Student: A lone tryptophan sits among acidic residues on a helix of our target, a YolD-like family protein from Niallia. How does the nanobody meet it?

Target: MRSLELDEDKWNDIDVLIHEAMEYNQLLKYSLYNNGYINTLIGRTVYIDYLNNQLRIQDEKDYIHYVSFRKLVDVERA

Starting nanobody: QVQLVESGGGLVQPGRSLRLSCAASGYAISGYRSAWYRQAPGKQRELVASILFLGLEFYADSVKGRFTISRDNGKNTVYLQMNSLKPEDTAVYYCNVKKNDYWGQGTQVTVSS

Co-folded model of the target and the binder:
Amino acid sequence: MRSLELDEDKWNDIDVLIHEAMEYNQLLKYSLYNNGYINTLIGRTVYIDYLNNQLRIQDEKDYIHYVSFRKLVDVERA
Amino acid sequence: QVQLVESGGGLVQPGRSLRLSCAASGYAISGYRSAWYRQAPGKQRELVASILFLGLEFYADSVKGRFTISRDNGKNTVYLQMNSLKPEDTAVYYCNVKKNDYWGQGTQVTVSS
Repeated sequence: MRSLELDEDKWNDIDVLIHEAMEYNQLLKYSLYNNGYINTLIGRTVYIDYLNNQLRIQDEKDYIHYVSFRKLVDVERA
Repeated sequence: QVQLVESGGGLVQPGRSLRLSCAASGYAISGYRSAWYRQAPGKQRELVASILFLGLEFYADSVKGRFTISRDNGKNTVYLQMNSLKPEDTAVYYCNVKKNDYWGQGTQVTVSS
């Protein structure tokens, strides 16, 4: 049975999208799980912290958000 | 011009370890999914392990806890550490880079007494 939180095919699609957006400095829409709710963050990934398994996402007001991989539910073009 | 060369296969006894390497040339692997697949005689090719651009790792249930995929971007090489090998792991192992785009020719792993 496939986990709702993790699927290799789904994560590969997200993975490719983030990589492309980082290369072209494009905004993405990140859906984040927090305490039972899904919230949206619009920004661009400026750094991937492989040691802590988190993204550093700069929003449209230039604030940096530190987002754990496990909280990331979906990513789509903004 | 893109070449993937697998190495490290061989004949080993059950319970032993092998480390497979997939050296890439003509293409930088750092920005893409890398994976190991395997195919035993008479069976379909199956995904064994993958490592994504983000660094997330995925493993087939049959190998979880025994196999570890890793990547050395400086050497442009993907590895598969295979511990506690079983006869069921006998197969040709193929390296794949950029999901389904580039494939090596394979390296044989045989686990037998």

Tutor: Every structure and binding effect here is computed from modelled interfaces, not measured. The binder's CDR2 covers that tryptophan, W11, and reaches target D15 and a hydrophobic patch of I18, M22 and I48. CDR1 meets target H19, while binder R33, L47, S50, F58 and K99 surround target E8. Each trial changes the binder and is compared with the reference, the best design so far.

Student: Trial 1 makes L54P and G55D in CDR2. L54 touches target D15, I18 and I48, with a backbone hydrogen bond to D15; G55 grazes target Y50. What happens?

Tutor: The pair is predicted to be very harmful, leaving no reliable pose. Proline cannot donate a backbone hydrogen bond, and losing glycine may strain the turn.

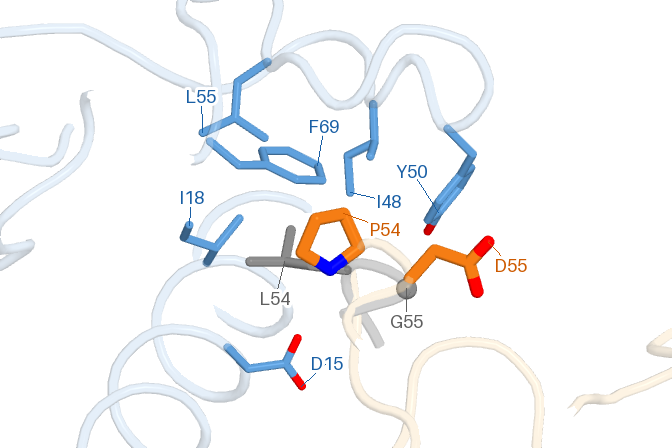
L54P and G55D overlaid on the earlier pose, with old side chains gray, new ones orange and target residues, including D15, I18 and I48, blue. The close-ups each come from a single predicted structure, whose polar contacts are dashed; the text goes by what most predictions agree on, which may be fewer bonds.

Student: Trial 2 makes F53W, F58K and, in CDR3, K99Y. F53 contacts target D15, H19, M22, I48 and Y50; F58 covers E8 and W11; K99 forms salt bridges with E8 and D9.

Tutor: This is computed to be strongly unfavorable, and no dependable complex emerges. Crowding at 53, lost aromatic packing or lost salt bridges could each contribute.

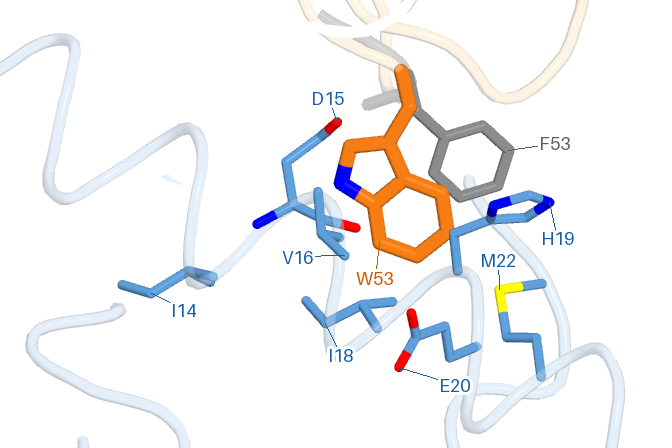
F53W overlaid on the earlier pose, near target D15, H19 and M22.

Student: What about trial 3, with F53N, L56I and K99L? L56 rests against target W11 and F69.

Tutor: Together they are predicted to be very harmful. The binder's placement becomes uncertain, plausibly because both an aromatic ring and a positive charge disappear.

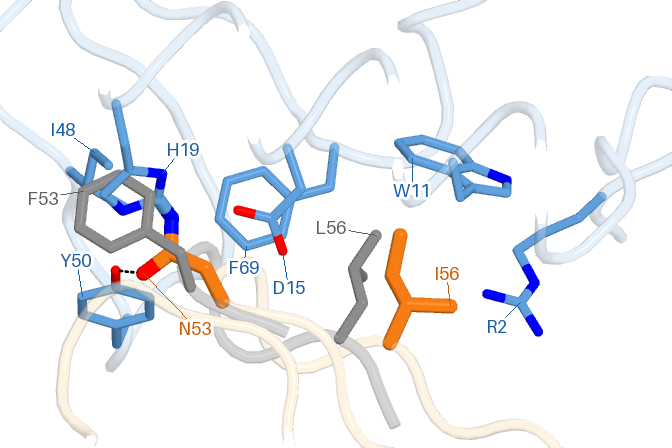
F53N and L56I with target W11, H19 and F69.

Student: Trial 4 pairs Y32W in CDR1 with F53L. Both old rings touch target H19.

Tutor: The result is computed to be highly unfavorable, without a trustworthy pose. Leucine may fill the ring's space poorly, or tryptophan may be too large.

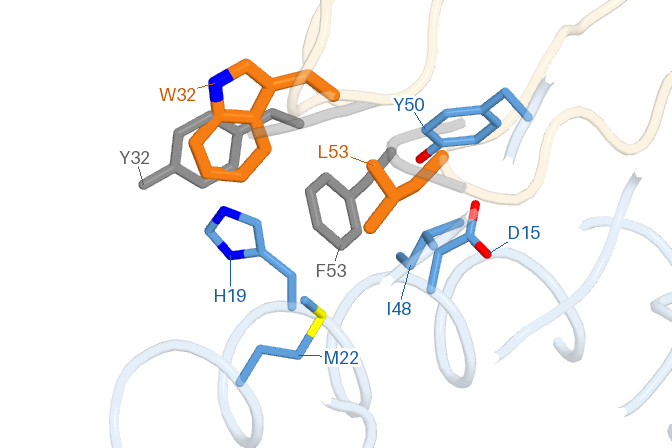
F53L and Y32W beside target H19, M22 and I48.

Student: Trial 5 makes I29V, L52F and K99R. I29 has no steady target contact, L52 lies on target W11 and D15, and K99 pairs with E8 and D9.

Tutor: These changes are predicted to be helpful, and all three enter the reference. F52 keeps leucine's contacts and adds target E8 and N12. R99 retains both salt bridges, touches N12 and hydrogen-bonds to E8's backbone. Fuller coverage of the helix probably helps, though no single change can take the credit.

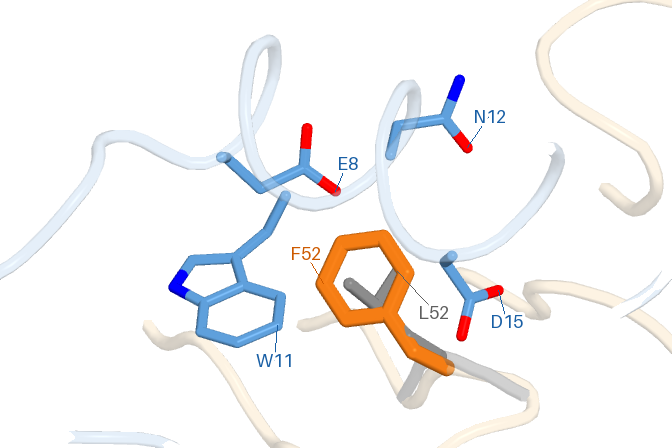
L52F with target E8, W11, N12 and D15.

Student: Trial 6 tries Y32F, beside target H19, and F52M, replacing that ring on the helix.

Tutor: That is computed to be strongly unfavorable. F32 still touches H19, but M52 misses target D15. Despite some new contacts, backbone hydrogen bonds from binder F53 to target Y50 and binder L54 to D15 vanish, suggesting that CDR2 shifts.

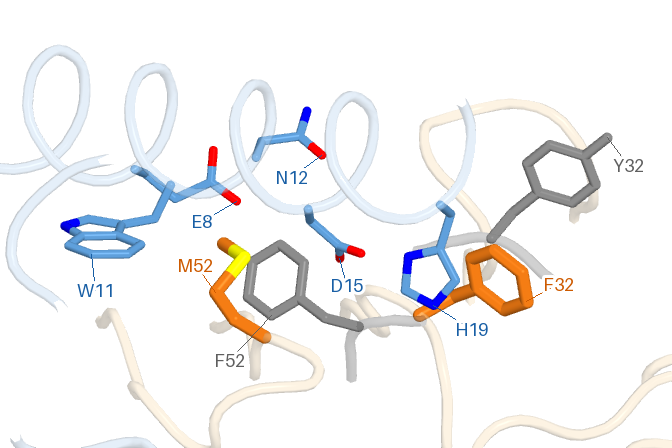
F52M and Y32F near target W11, D15 and H19.

Student: Trial 7 combines R33A, F52V and L54F. R33 pairs with target E8 and touches N12, F52 spans the helix, and L54 meets W11, D15, I18 and I48.

Tutor: The combination is predicted to be very harmful, with no convincing pose. Lost charge, a smaller residue at 52 and extra bulk at 54 are all possible causes.

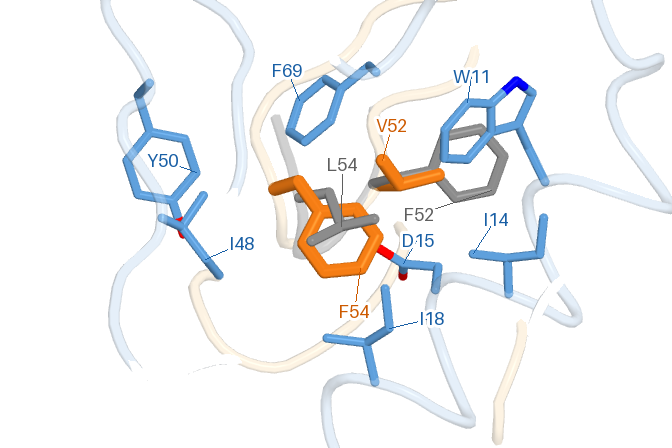
L54F and F52V overlaid on the earlier pose, near target W11, D15 and I18.

Student: Trial 8 makes F53T, where the ring reaches target M22 and I48, and L56M, facing target W11 and F69.

Tutor: It is computed to be markedly unfavorable. T53 hydrogen-bonds to target D15 but loses M22 and I48, M56 loses F69, and CDR1 releases H19. The polar contact apparently cannot offset those losses.

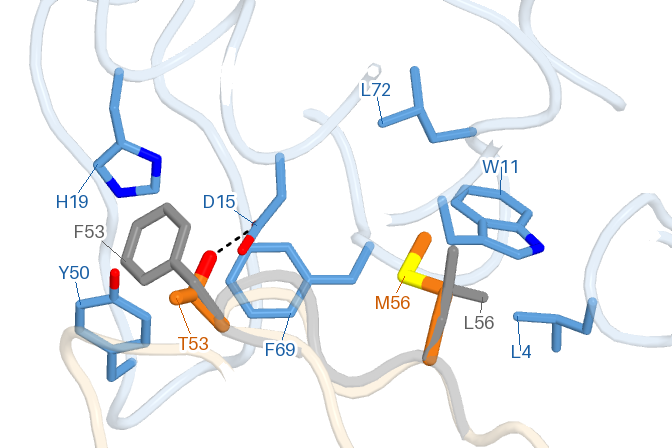
F53T and L56M near target W11, D15 and H19, with the old binder overlaid on the new pose.

Student: Trial 9 makes G31L and L56I. G31's backbone hydrogen-bonds to target H19, and L56 touches W11 and F69.

Tutor: This pair is computed to be favorable and joins the reference. L31 keeps the hydrogen bond and adds packing against H19, while I56 keeps both partners. Binder Y32, R33 and F53 lose packing against target H19, N12 and D15, respectively. The new side chain at 31 may explain the gain, or isoleucine may fit better.

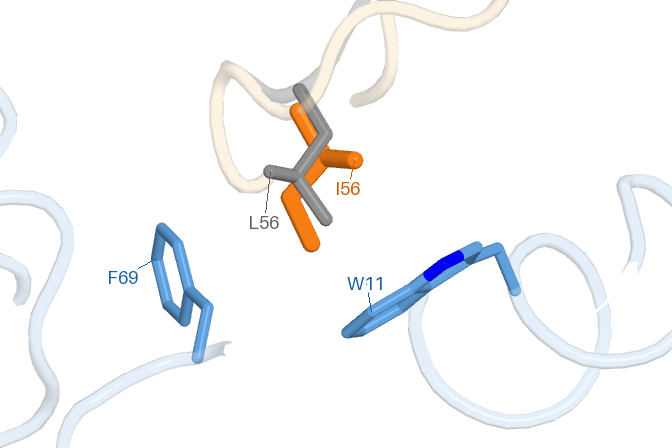
L56I beside target W11 and F69.

Student: Trial 10 brings R33H, at a salt bridge to target E8, and L54T, against target D15, I18 and I48.

Tutor: They are predicted to be severely harmful together, and the pose is unresolved. Histidine is mostly neutral and threonine is small and polar, so both contacts probably suffer.

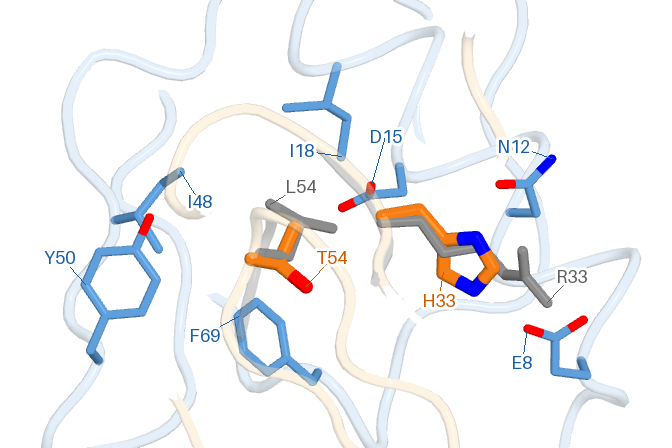
L54T and R33H overlaid on the earlier pose, near target E8, I18 and I48.

Student: In trial 11, R33S, S50T and F52W all border target E8, where the old residues supply a salt bridge, a hydrogen bond and packing, respectively.

Tutor: The set is computed to be very unfavorable. Without a credible pose, lost charge pairing and crowding around E8 remain guesses.

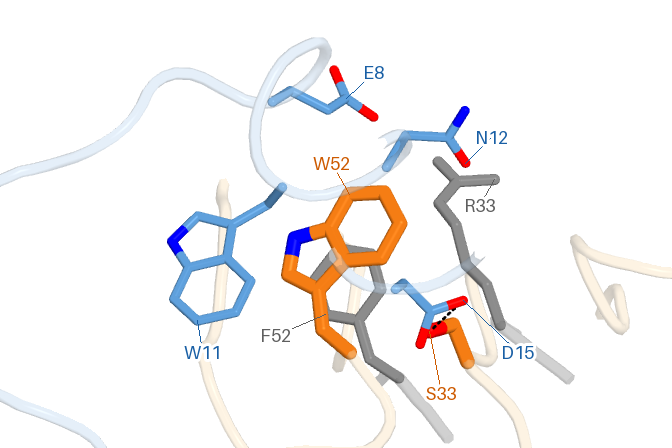
F52W and R33S with target E8, W11 and N12.

Student: Trial 12 makes F52Y, K98Y and R99K. F52 covers target E8, W11, N12 and D15; K98 has no lasting partner; R99 meets E8, D9 and N12.

Tutor: The effect is predicted to be very harmful. Y52 hydrogen-bonds to E8 but leaves W11, binder L47 loses E8, and neither Y98 nor K99 holds the target. Lysine forms salt bridges in the starting design, so its failure here may reflect the accompanying changes.

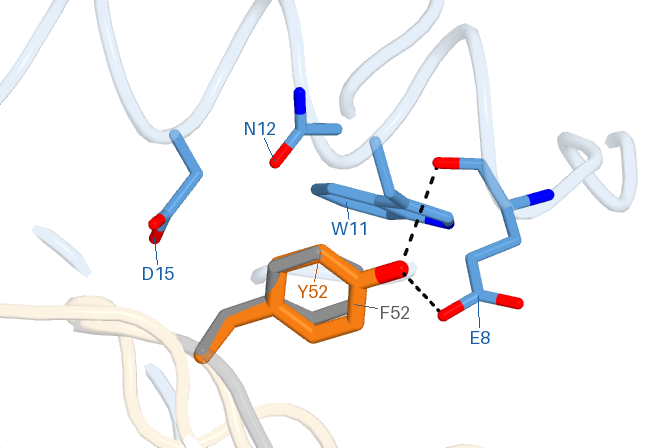
F52Y among target E8, W11, N12 and D15.

Student: Trial 13 pairs F53Q with I56V. F53 lies against target H19, M22 and I48, and I56 against W11 and F69.

Tutor: This is computed to be sharply unfavorable, yielding no reliable placement. Both changes remove hydrophobic surface, which is the likely cost.

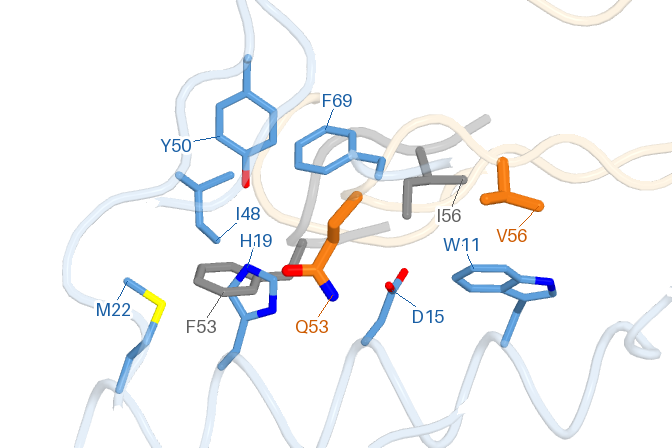
F53Q and I56V near target W11, M22 and F69.

Student: Trial 14 makes Y32L, F53S and L54F. Y32 only brushes target H19, while F53 and L54 cover the hydrophobic patch.

Tutor: The trio is predicted to be highly harmful, and the complex is uncertain. Serine may leave a gap that a neighboring ring cannot fill.

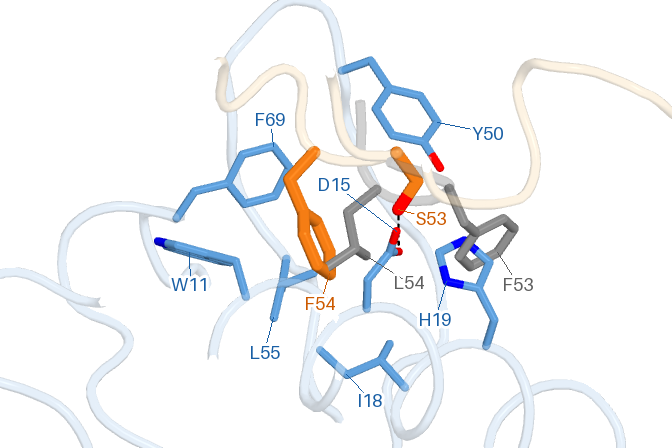
L54F and F53S beside target D15, I18 and H19.

Student: What of trial 15, with L31F, F52G and I56L? L31 touches target H19, F52 the helix around W11, and I56 both W11 and F69.

Tutor: It is computed to be strongly unfavorable. F31 preserves the H19 contacts, but G52 hardly reaches target D15, and L56 misses F69. Losing the ring at 52 seems the likeliest cause.

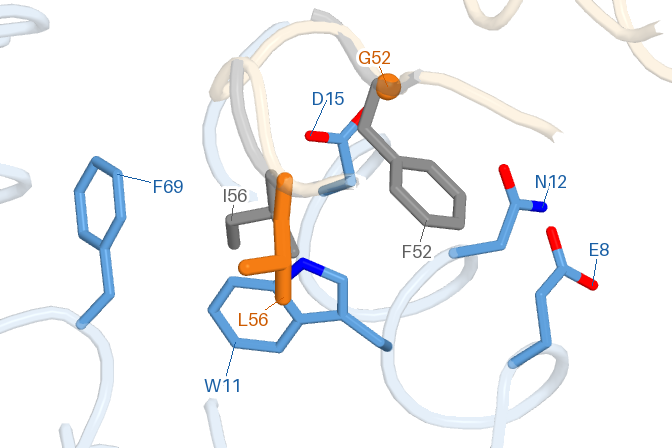
F52G and I56L with target W11, D15 and F69.

Student: Trial 16 combines F52Y, over target W11 and its neighbors, with R99Y, at the salt bridges to E8 and D9.

Tutor: The two tyrosines are predicted to be very harmful. Y52 again trades W11 for hydrogen bonding to E8, binder L47 loses E8, and Y99 finds no steady partner. The hydroxyl at 52 may displace its ring, though both trials with it also remove R99.

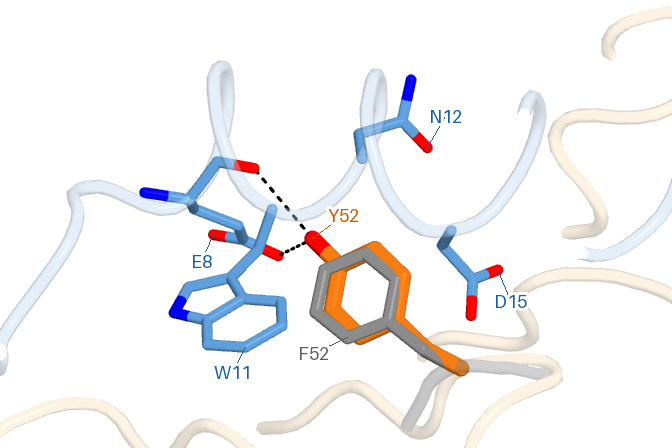
F52Y beside target E8, W11, N12 and D15.

Student: Trial 17 makes G55Q and I56V. G55 skims target Y50, and I56 sits on W11 and F69.

Tutor: This is computed to be highly unfavorable. Q55 hydrogen-bonds to target N53 and CDR1 gains contacts, but V56 loses F69. Binder F53 also loses target M22 and its backbone bonds to D15 and Y50, suggesting a displaced loop.

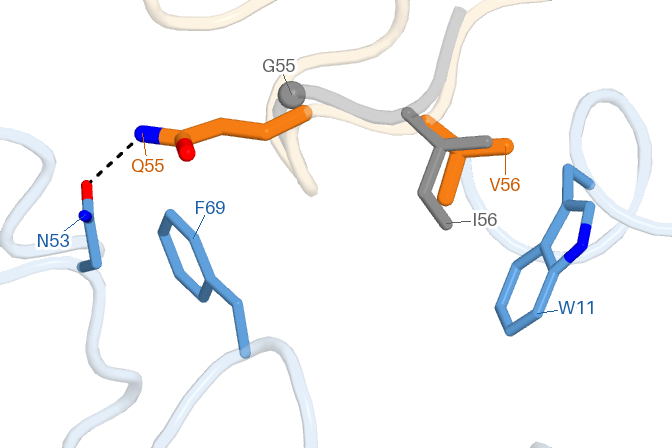
I56V and G55Q near target W11, N53 and F69, with the old binder overlaid on the new pose.

Student: Which design comes out best?

Tutor: The reference from trial 9, carrying I29V, G31L, L52F, L56I and K99R. It is computed to be far more favorable than the start, with a confidently modelled interface.

Final nanobody: QVQLVESGGGLVQPGRSLRLSCAASGYAVSLYRSAWYRQAPGKQRELVASIFFLGIEFYADSVKGRFTISRDNGKNTVYLQMNSLKPEDTAVYYCNVKRNDYWGQGTQVTVSS

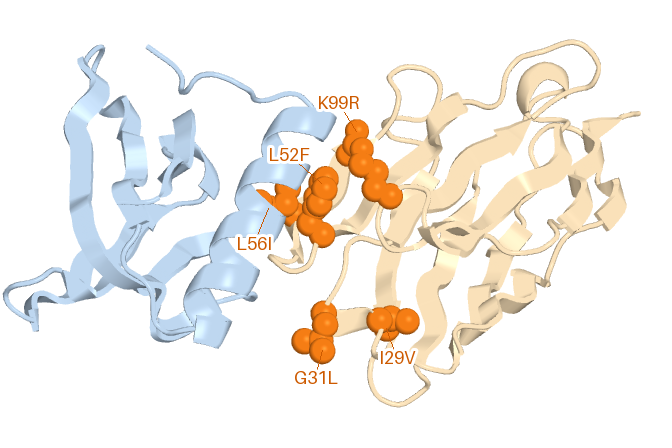
The whole final complex, with the target pale blue, the binder pale orange and side chains that differ from the start as orange spheres.

Student: So what does this target want from a binder?

Tutor: The predictions favor a hydrophobic CDR2: F52 across the helix at target W11, F53 on H19, M22 and I48, L54 on I18 and I48, and I56 on W11 and F69. That loop's backbone hydrogen-bonds to target D15 and Y50, while binder L31 meets H19. At the acidic end, they favor arginines at binder 33 and 99, with L47, S50 and F58 also around target E8.

Because changes always come in groups, preferences at single positions are inferences. Still, the predictions argue against replacing phenylalanine at binder 52 or 53, even with another aromatic, disturbing the L54–G55 turn, shrinking 56 to valine, removing the positive charges, or giving up hydrophobic packing for an extra hydrogen bond.